Seventeen Binder Exercises on a SAM Domain

An arginine sits beside a second arginine where the target's first loop region meets the binder, and this doubly charged patch is the most distinctive feature of the site. The target is a SAM domain-containing protein from Rotaria, and the sequence shown may be one domain of it. SAM domains are small helical bundles that often mediate protein-protein contacts.

Target: MVVSTSLNVVSRRPERFTPSDVAAFVRGIDPSFDSLASRFLQEEIDGKALLLLTTDTLMRHMGLKLGPSLKIVHHIEKLKKT

The binder is an antibody Fv, with its heavy chain written HC and its light chain LC. Numbers run sequentially along each chain and follow no antibody scheme.

Starting design: VH: QVQLQQSGAELARPGASVKLSCKASGYDFDYSAIQWLKQRPGQGLEWIGAILPGINATKFTQKFKDKATLTADKSSTTAYMQLSSLASEDSAVYYCARGLRKYGAFAYWGQGTTLTVSS VL: QAVVTQESALTTSPGETVTLTCRSSTGAVTEENDANWVQEKPDHLFTGLIGGTSKRIPGVPARFSGSLIGDKAALIITGAQTEDEAIYFCALELNDDTVFGGGTKLTVL

In silico complex, binder last:
Amino acid sequence: MVVSTSLNVVSRRPERFTPSDVAAFVRGIDPSFDSLASRFLQEEIDGKALLLLTTDTLMRHMGLKLGPSLKIVHHIEKLKKT
Amino acid sequence: QVQLQQSGAELARPGASVKLSCKASGYDFDYSAIQWLKQRPGQGLEWIGAILPGINATKFTQKFKDKATLTADKSSTTAYMQLSSLASEDSAVYYCARGLRKYGAFAYWGQGTTLTVSS
Amino acid sequence: QAVVTQESALTTSPGETVTLTCRSSTGAVTEENDANWVQEKPDHLFTGLIGGTSKRIPGVPARFSGSLIGDKAALIITGAQTEDEAIYFCALELNDDTVFGGGTKLTVL
Repeated sequence: MVVSTSLNVVSRRPERFTPSDVAAFVRGIDPSFDSLASRFLQEEIDGKALLLLTTDTLMRHMGLKLGPSLKIVHHIEKLKKT
Repeated sequence: QVQLQQSGAELARPGASVKLSCKASGYDFDYSAIQWLKQRPGQGLEWIGAILPGINATKFTQKFKDKATLTADKSSTTAYMQLSSLASEDSAVYYCARGLRKYGAFAYWGQGTTLTVSS
Repeated sequence: QAVVTQESALTTSPGETVTLTCRSSTGAVTEENDANWVQEKPDHLFTGLIGGTSKRIPGVPARFSGSLIGDKAALIITGAQTEDEAIYFCALELNDDTVFGGGTKLTVL
């Protein structure tokens, strides 16, 4: 998938990510996140929404465990630092 | 103190492959895309593609998708471009450039690597 | 496809304001095309100036600005200086590709 497909998450600014870009970002964080990435896509989380997520929001609203939530937020914060 | 240091000039024969490098420093390598560009003498710039090292995601223009392979080594903060099946039209100066996601895609540039393909 | 078109050459004088333009063959240039402006000085010295249409890259002199004017992206140099003599490229995001224009050679006399 990643090798054979041109991915807009590479060049698009985070605040303009489509839900598909967000899903690609989440899937890229950890090999075990395939189903979680699909859920982000199903919830139509775009770039603006992604940048607003907190550990609390992920756990309370999406029902994620603490570990995955912390990992996602860590990578969101890395994404913001450019 | 953002710096992109590219590998030295390459001389190759037709049909060979070459791997060019772009060593990045002074920023978070994982989530700032490295762009690759080609400039032939007397011609403008062609965008080849880009890599986002943190998730190893790549994007290419159609012309280069079967010519170029982009990789990155996060531990050495180095991006690589491999060019295959070299031909005379691949002779050019190749640049890597780094974006600032808040500002632009081509903020800082490497010094270029000259590739000469000769028989 | 898509072609990005710039003036091939422009001449200005020190202290004058000059505007370089960047047109897309696919239609009007908008913020979604994420226009970038890059300066090439002699000996292949490339420097980013503007991205996201109007966002000046840190360290770039304030005389450089970017905007949309009509259907085109524009680079505006307010109070041109002799060291601004260079080739200026624009790049647009078009149909999932980044497409560079042919470059504008700016002469400052």

The arginines are target R12 and R13, with target R16 close by. Around them lie a greasier surface (target V9, V10, F25 and I29) and a basic edge (target H75 and K78). In the starting model, HC D30 forms a salt bridge with target K78, HC Y31 hydrogen-bonds to target H75, and LC K55 sits uncomfortably near target R13, like charge facing like. Every structure and outcome here is computed; no experiment has tested any of them. Each design is compared with the best design so far.

Problem. Does pairing HC K102R with LC T98W cost us anything in binding to the target? The first mutation, in CDR-H3, keeps a positive charge; the second, in CDR-L3, puts a large aromatic ring in place of a small polar side chain.

Solution. No, binding is predicted to improve, and both mutations are carried forward. HC K102 has only marginal contact with target R13, K80 and T82, and HC R102 adds a marginal one with target E15. LC T98 has no steady contact, while LC W98 just reaches target S11. Elsewhere, LC E93 gains a hydrogen bond to target S11. The direct changes are small, and the pair was made together, so neither mutation can claim the gain.

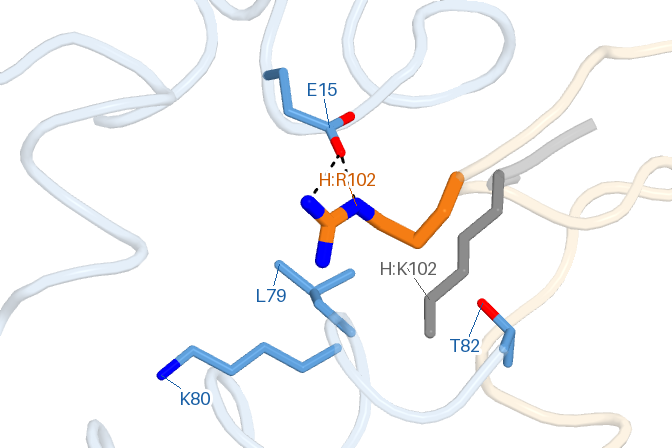
HC K102R, old side chain in gray and new one in orange, with target residues E15, L79, K80 and T82 in blue. Here and below, any dashes link polar atoms that lie close in one sampled model; a bond that most other predictions lack is treated as absent in the text.

Problem. Is binding to the target preserved in the HC I55F variant? The mutation swaps one hydrophobic side chain in CDR-H2 for a larger, aromatic one.

Solution. Yes, it is predicted to be essentially preserved, so I55 stays. HC I55 rests against target G28; HC F55 also reaches target F25 and I29. Meanwhile LC E93 loses its hydrogen bond to target S11, and LC D96 loses its contact with target N8. Perhaps the extra greasy contact is offset by these losses.

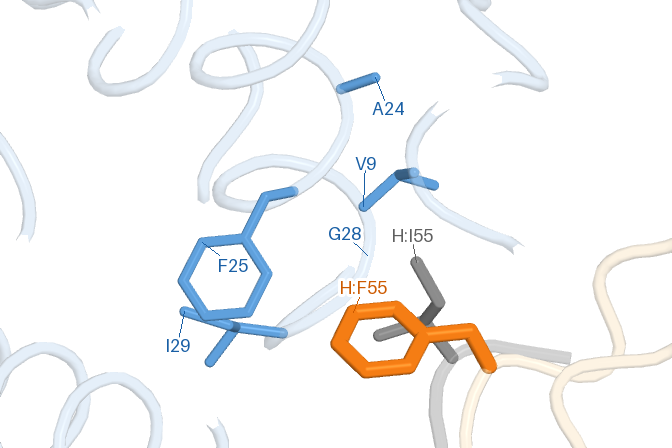
HC I55F beside target residues V9, A24, F25, G28 and I29.

Problem. Explain whether the HC Y31I variant gains or loses affinity for the target compared with the best design so far. An aromatic residue with a hydroxyl, in CDR-H1, becomes a smaller aliphatic one.

Solution. Neither; affinity is predicted to hold, and Y31 is kept. HC Y31 hydrogen-bonds to target H75 and lies against target H75 and K78. HC I31 cannot make that bond with its side chain, and touches target K78 and K81 instead. New contacts elsewhere, such as HC I55 with target I29, may make up the difference.

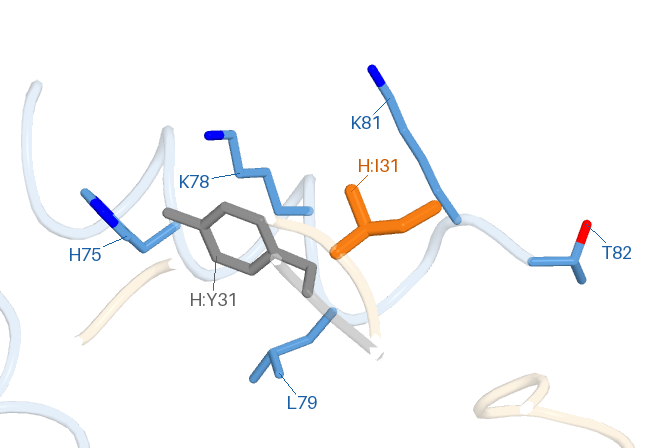
HC Y31I beside target residues H75, K78, L79, K81 and T82.

Problem. Could you give me your best estimate of whether HC Y103P strengthens, weakens or preserves binding to the target? The mutation puts a rigid proline into CDR-H3.

Solution. Preserves it, by this computed estimate; the best design so far is unchanged. HC Y103 only grazes target R13, and HC P103 has no steady contact, so little is lost directly. The surroundings shift both ways: HC I55 gains contacts with target V9 and I29, while LC D34 loses its contact with target R13.

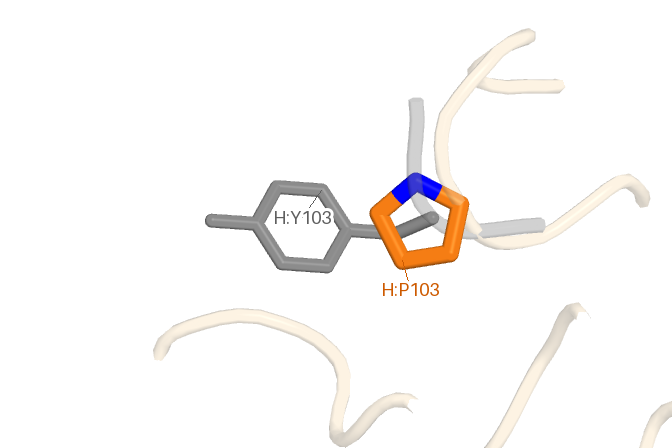
HC Y103P, with the old binder laid onto the new pose; no target residue is close enough to be drawn.

Problem. Does HC L100Y cost us anything in binding to the target? This CDR-H3 mutation trades an aliphatic side chain for a larger aromatic one with a hydroxyl.

Solution. No cost; binding is predicted to hold, without a gain, and L100 remains. HC L100 has a slight contact with target T82, and HC Y100 has none that is steady. A position so lightly engaged plausibly has little to lose. HC R101 gives up contacts with target P14 and L79, while HC K59 gains one with target V10.

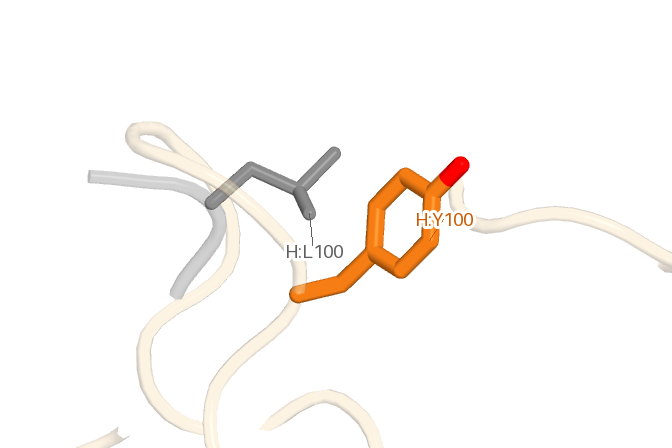
HC L100Y; no target residue is close enough to be drawn.

Problem. Is binding to the target preserved in the LC E93L variant? In CDR-L3, an acidic side chain gives way to a neutral, hydrophobic one, close to the target's arginines.

Solution. Preserved and, by prediction, greatly improved; L93 joins the best design so far. This is surprising on contacts alone. LC E93 hydrogen-bonds to target S11 and forms salt bridges with target R12 and R16, whereas LC L93 merely rests against target S11. The backbones of HC R101 and HC Y103 gain hydrogen bonds to target R13. One possible reason is that leucine avoids the cost of stripping water from a charge, but the contacts do not prove it.

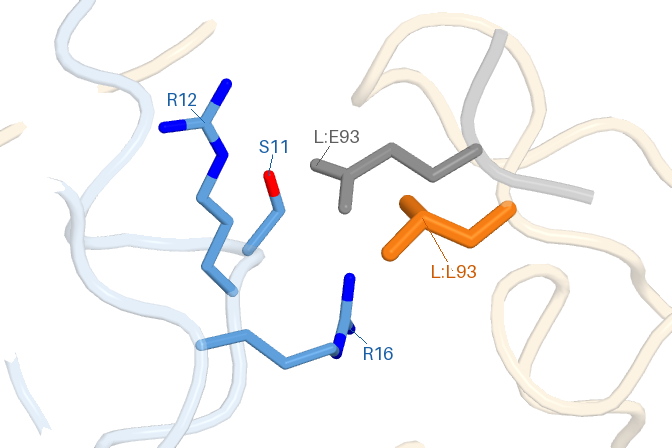
LC E93L beside target residues S11, R12 and R16.

Problem. Explain whether the HC I55L variant gains or loses affinity for the target compared with the best design so far. The two CDR-H2 side chains are equal in size and differ only in branching.

Solution. Neither; affinity is predicted to be conserved, and I55 stays. HC I55 touches target F25, G28 and I29; HC L55 turns to target V9, A24 and F25. One hydrophobic set replaces another, which fits the level result.

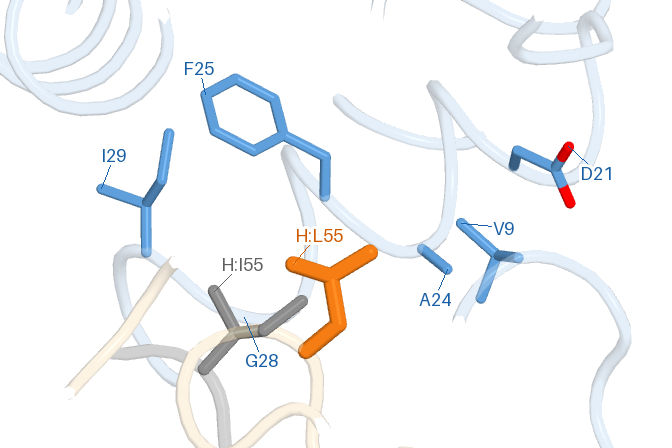
HC I55L beside target residues V9, D21, A24, F25, G28 and I29.

Problem. Could you give me your best estimate of whether LC D96Y strengthens, weakens or preserves binding to the target? Here CDR-L3 loses a negative charge and gains an aromatic ring.

Solution. Weakens it, by this computed estimate, so D96 is retained. Both residues touch target N8 and R12, and both keep a backbone hydrogen bond to target S11. What changes is the link to target R12: a salt bridge from LC D96, only a hydrogen bond from LC Y96. Losing the charge opposite an arginine is a likely reason. HC K59 also loses its hydrogen bond to target N8.

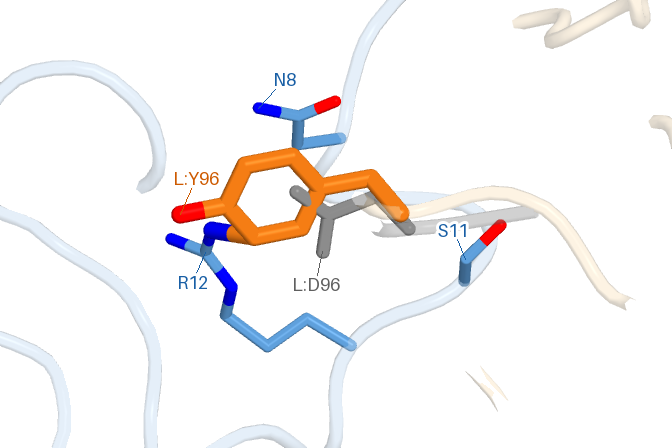
LC D96Y beside target residues N8, S11 and R12.

Problem. Does combining HC I55L with LC G51A cost us anything in binding to the target? The second mutation adds a single methyl group in the light-chain framework.

Solution. No cost; binding is predicted to hold level, and neither mutation is adopted. HC L55 again swaps target G28 and I29 for target V9 and A24, keeping target F25. LC G51 has slight contact with target R13, and LC A51 none that is steady. The backbone hydrogen bonds from HC R101 and HC Y103 to target R13 disappear, yet the prediction barely moves.

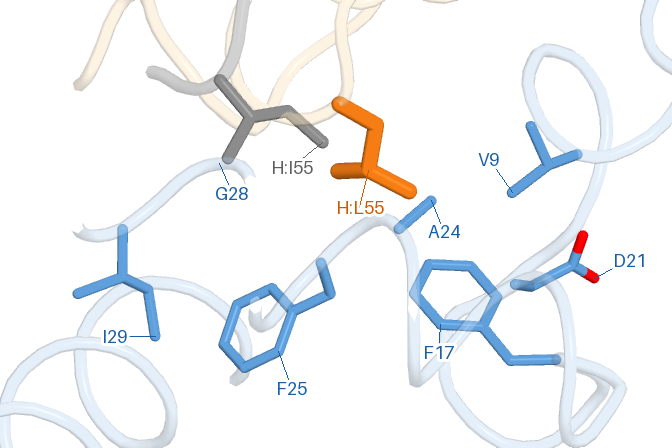
HC I55L, from the design that also carries LC G51A, beside target residues V9, F17, D21, A24, F25, G28 and I29.

Problem. Is binding to the target preserved in the HC T58V variant? The mutation replaces a CDR-H2 hydroxyl with a methyl group, leaving the size similar.

Solution. Yes, by prediction it is essentially preserved, and T58 stays. HC T58 uses its side chain to hydrogen-bond to the backbone of target T5; HC V58 cannot, and touches target S4 instead. The backbone-to-backbone hydrogen bond with target L7 survives, which may be why so little changes.

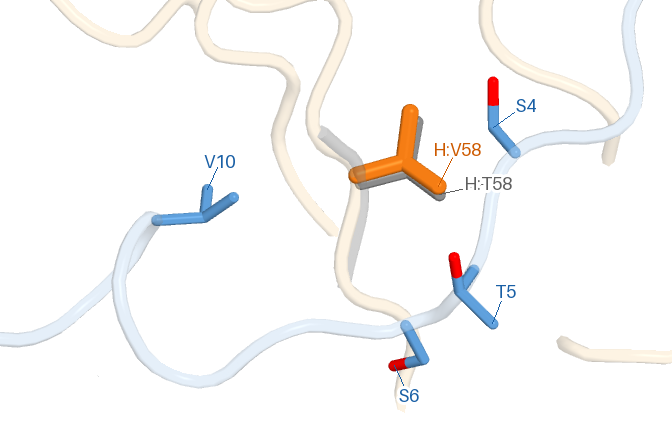
HC T58V beside target residues S4, T5, S6 and V10.

Problem. Explain whether the variant with HC A50M and LC D34Y gains or loses affinity for the target compared with the best design so far. One mutation lengthens a small CDR-H2 side chain; the other removes a negative charge from CDR-L1.

Solution. It loses affinity, by a large predicted margin, and both mutations are dropped. HC A50 lightly touches target V10, while LC D34 forms salt bridges with target R13 and R16. The model settles on no reliable placement for the variant, so its new contacts cannot be read. Lost charge pairing and added bulk are both plausible causes, and this design cannot separate them.

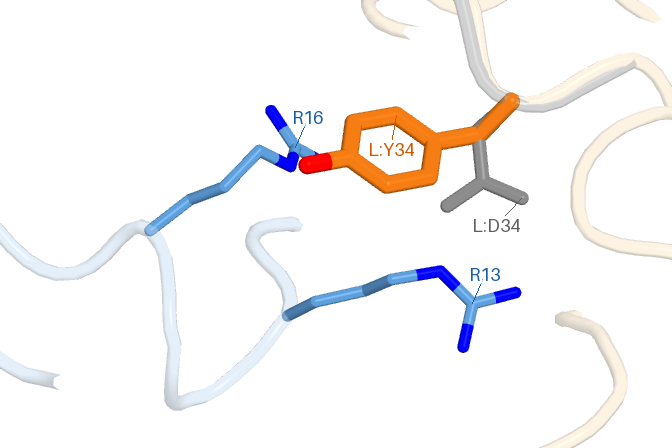
LC D34Y, with the variant laid onto the earlier design's pose, beside target residues R13 and R16.

Problem. Could you give me your best estimate of whether HC Y31F together with HC I55L strengthens, weakens or preserves binding to the target? The first removes only a hydroxyl from CDR-H1; the second is the CDR-H2 swap already met.

Solution. Weakens it, by this computed estimate; Y31 and I55 remain. HC F31 still touches target F25, H75 and K78, but the hydrogen bond to target H75 is gone, as is the backbone one to target T82. HC I55L alone was predicted to be neutral on this same background, so suspicion falls on Y31F or on the combination. Yet the earlier Y31I also lost the hydroxyl without a predicted penalty, on an earlier design, so the hydroxyl is not a full explanation.

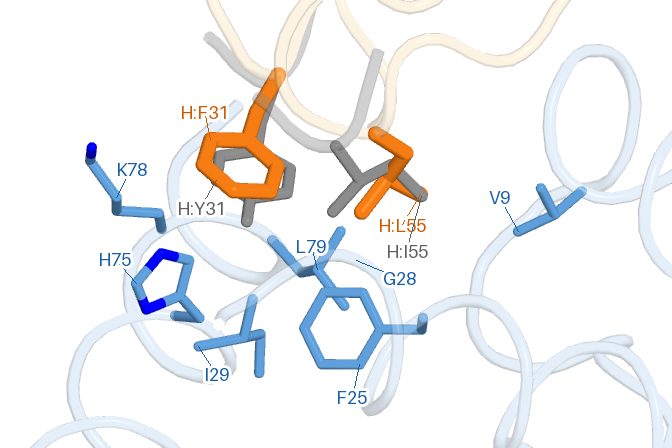
HC Y31F and HC I55L beside target residues V9, F25, G28, I29, H75, K78 and L79.

Problem. Does LC L93W cost us anything in binding to the target? The CDR-L3 side chain stays largely hydrophobic but becomes much bulkier.

Solution. Yes, binding is predicted to fall sharply, and L93 is kept. LC L93 touches target S11 alone; LC W93 touches target N8, S11 and R12. More local contact does not help here. HC Y31 loses target F25, and HC K59 loses both target N8 and V10, so the larger ring may be disturbing the fit elsewhere.

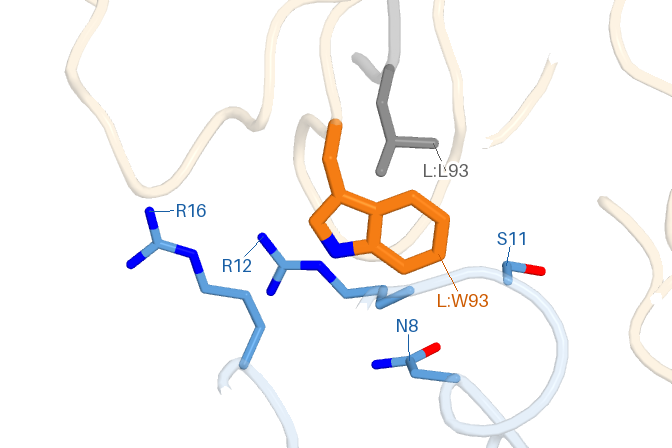
LC L93W beside target residues N8, S11, R12 and R16.

Problem. Is binding to the target preserved in the HC K59Q variant? A long, charged CDR-H2 side chain becomes a shorter, neutral one.

Solution. No, it is predicted to be reduced, so K59 stays. HC K59 hydrogen-bonds to target N8 and lies against target N8 and V10. HC Q59 keeps target V10 and hydrogen-bonds to target S11, but loses target N8. The shorter reach is a likely factor.

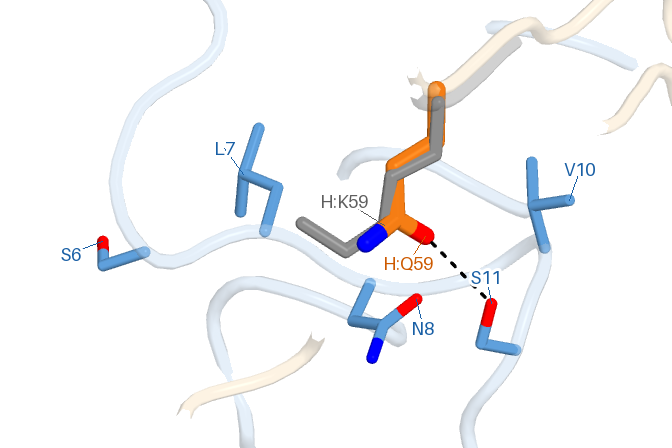
HC K59Q beside target residues S6, L7, N8, V10 and S11.

Problem. Explain whether the LC E32S variant gains or loses affinity for the target compared with the best design so far. This CDR-L1 mutation exchanges an acidic side chain for a small polar one.

Solution. Neither; affinity is predicted to be conserved, and E32 remains. Both residues make only a fleeting contact with target R16. Although the charges are opposite, the model shows no salt bridge from LC E32 to lose, consistent with the flat result.

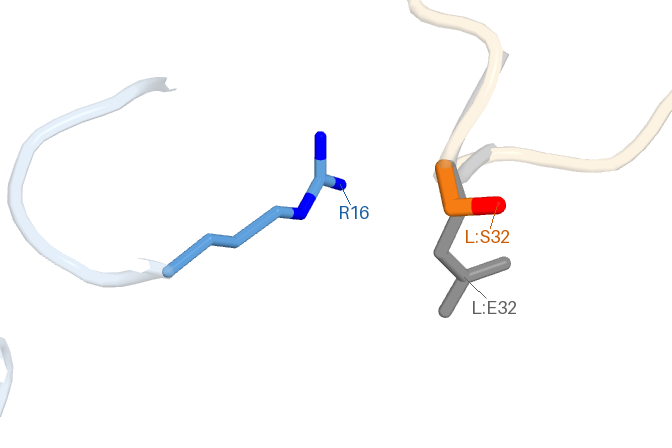
LC E32S beside target residue R16.

Problem. Could you give me your best estimate of whether HC T58S strengthens, weakens or preserves binding to the target? This CDR-H2 mutation keeps the hydroxyl and drops a methyl group.

Solution. Preserves it, by this computed estimate, and T58 stays. HC S58 loses the side-chain hydrogen bond to the backbone of target T5 but keeps the backbone-to-backbone one with target L7, just as HC V58 does. HC D30 also gains a salt bridge with target K78.

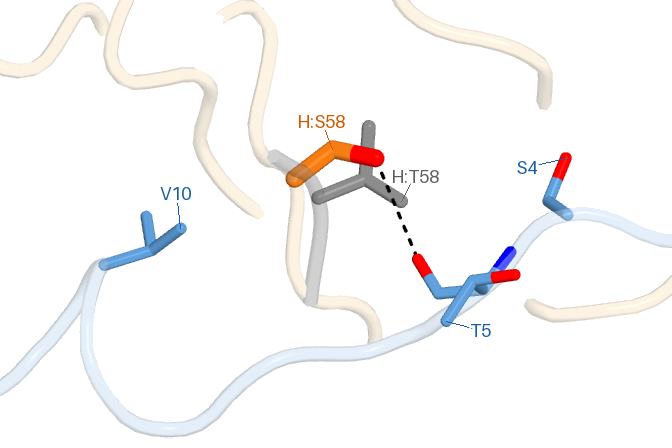
HC T58S beside target residues S4, T5 and V10.

Problem. Does HC A105L cost us anything in binding to the target? The mutation enlarges a small hydrophobic side chain in CDR-H3.

Solution. No, it is predicted to gain binding, and L105 enters the best design so far. HC A105 has no steady contact; HC L105 reaches target S11, R12 and R13. HC Q35 also gains a hydrogen bond to the backbone of target V10. The backbone hydrogen bonds to target R13 from HC R101 and HC Y103 are lost, as is LC L93's contact with target S11. Filling previously unused space with a hydrophobic side chain is a reasonable explanation.

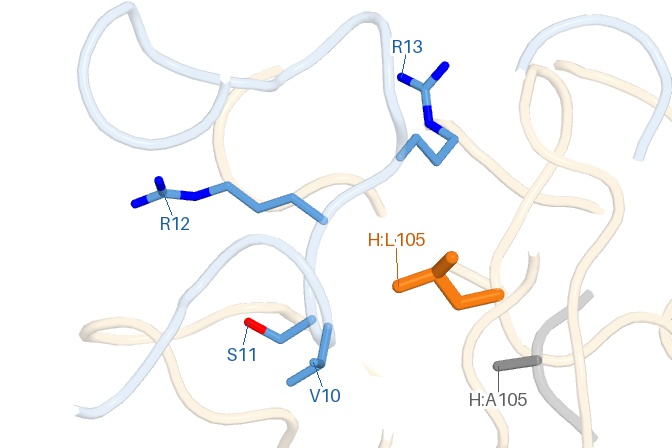
HC A105L beside target residues V10, S11, R12 and R13.

The overall best design is therefore the start plus HC K102R, HC A105L, LC E93L and LC T98W, and it is predicted to bind far better than the start.

Final design: VH: QVQLQQSGAELARPGASVKLSCKASGYDFDYSAIQWLKQRPGQGLEWIGAILPGINATKFTQKFKDKATLTADKSSTTAYMQLSSLASEDSAVYYCARGLRRYGLFAYWGQGTTLTVSS VL: QAVVTQESALTTSPGETVTLTCRSSTGAVTEENDANWVQEKPDHLFTGLIGGTSKRIPGVPARFSGSLIGDKAALIITGAQTEDEAIYFCALLLNDDWVFGGGTKLTVL

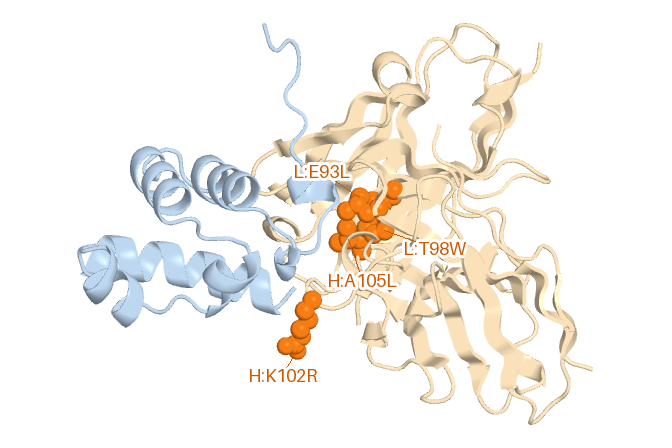
The whole final complex, target in pale blue and binder in pale orange, with side chains that differ from the start as orange spheres.

What does this target want from a binder? Near its arginines, the predictions favor negative charge in chosen places, not everywhere. LC 96 favors aspartate, which pairs with target R12. LC D34 pairs with target R13 and is best left alone, though its replacement was tried only alongside HC A50M. At LC 93, by contrast, leucine is favored over glutamate, and tryptophan is to be avoided. At HC 105, leucine is favored over alanine.

HC 59 favors lysine, which reaches target N8. HC 31 is less certain: tyrosine engages target F25, H75 and K78, isoleucine held level on an earlier design, and phenylalanine was part of a weaker pair. HC 55 accepts isoleucine, leucine or phenylalanine against the greasy surface around target F25 and I29. HC 58 tolerates threonine, valine or serine, and LC 32 tolerates serine. HC 100 and HC 103 seemed equally forgiving, but were tested only on an earlier design. HC R102 and LC W98 arrived together, so their separate worth is unknown.

The broader lesson is to judge a mutation by the whole interface: by these predictions, neither a new contact nor a lost salt bridge settles the outcome by itself.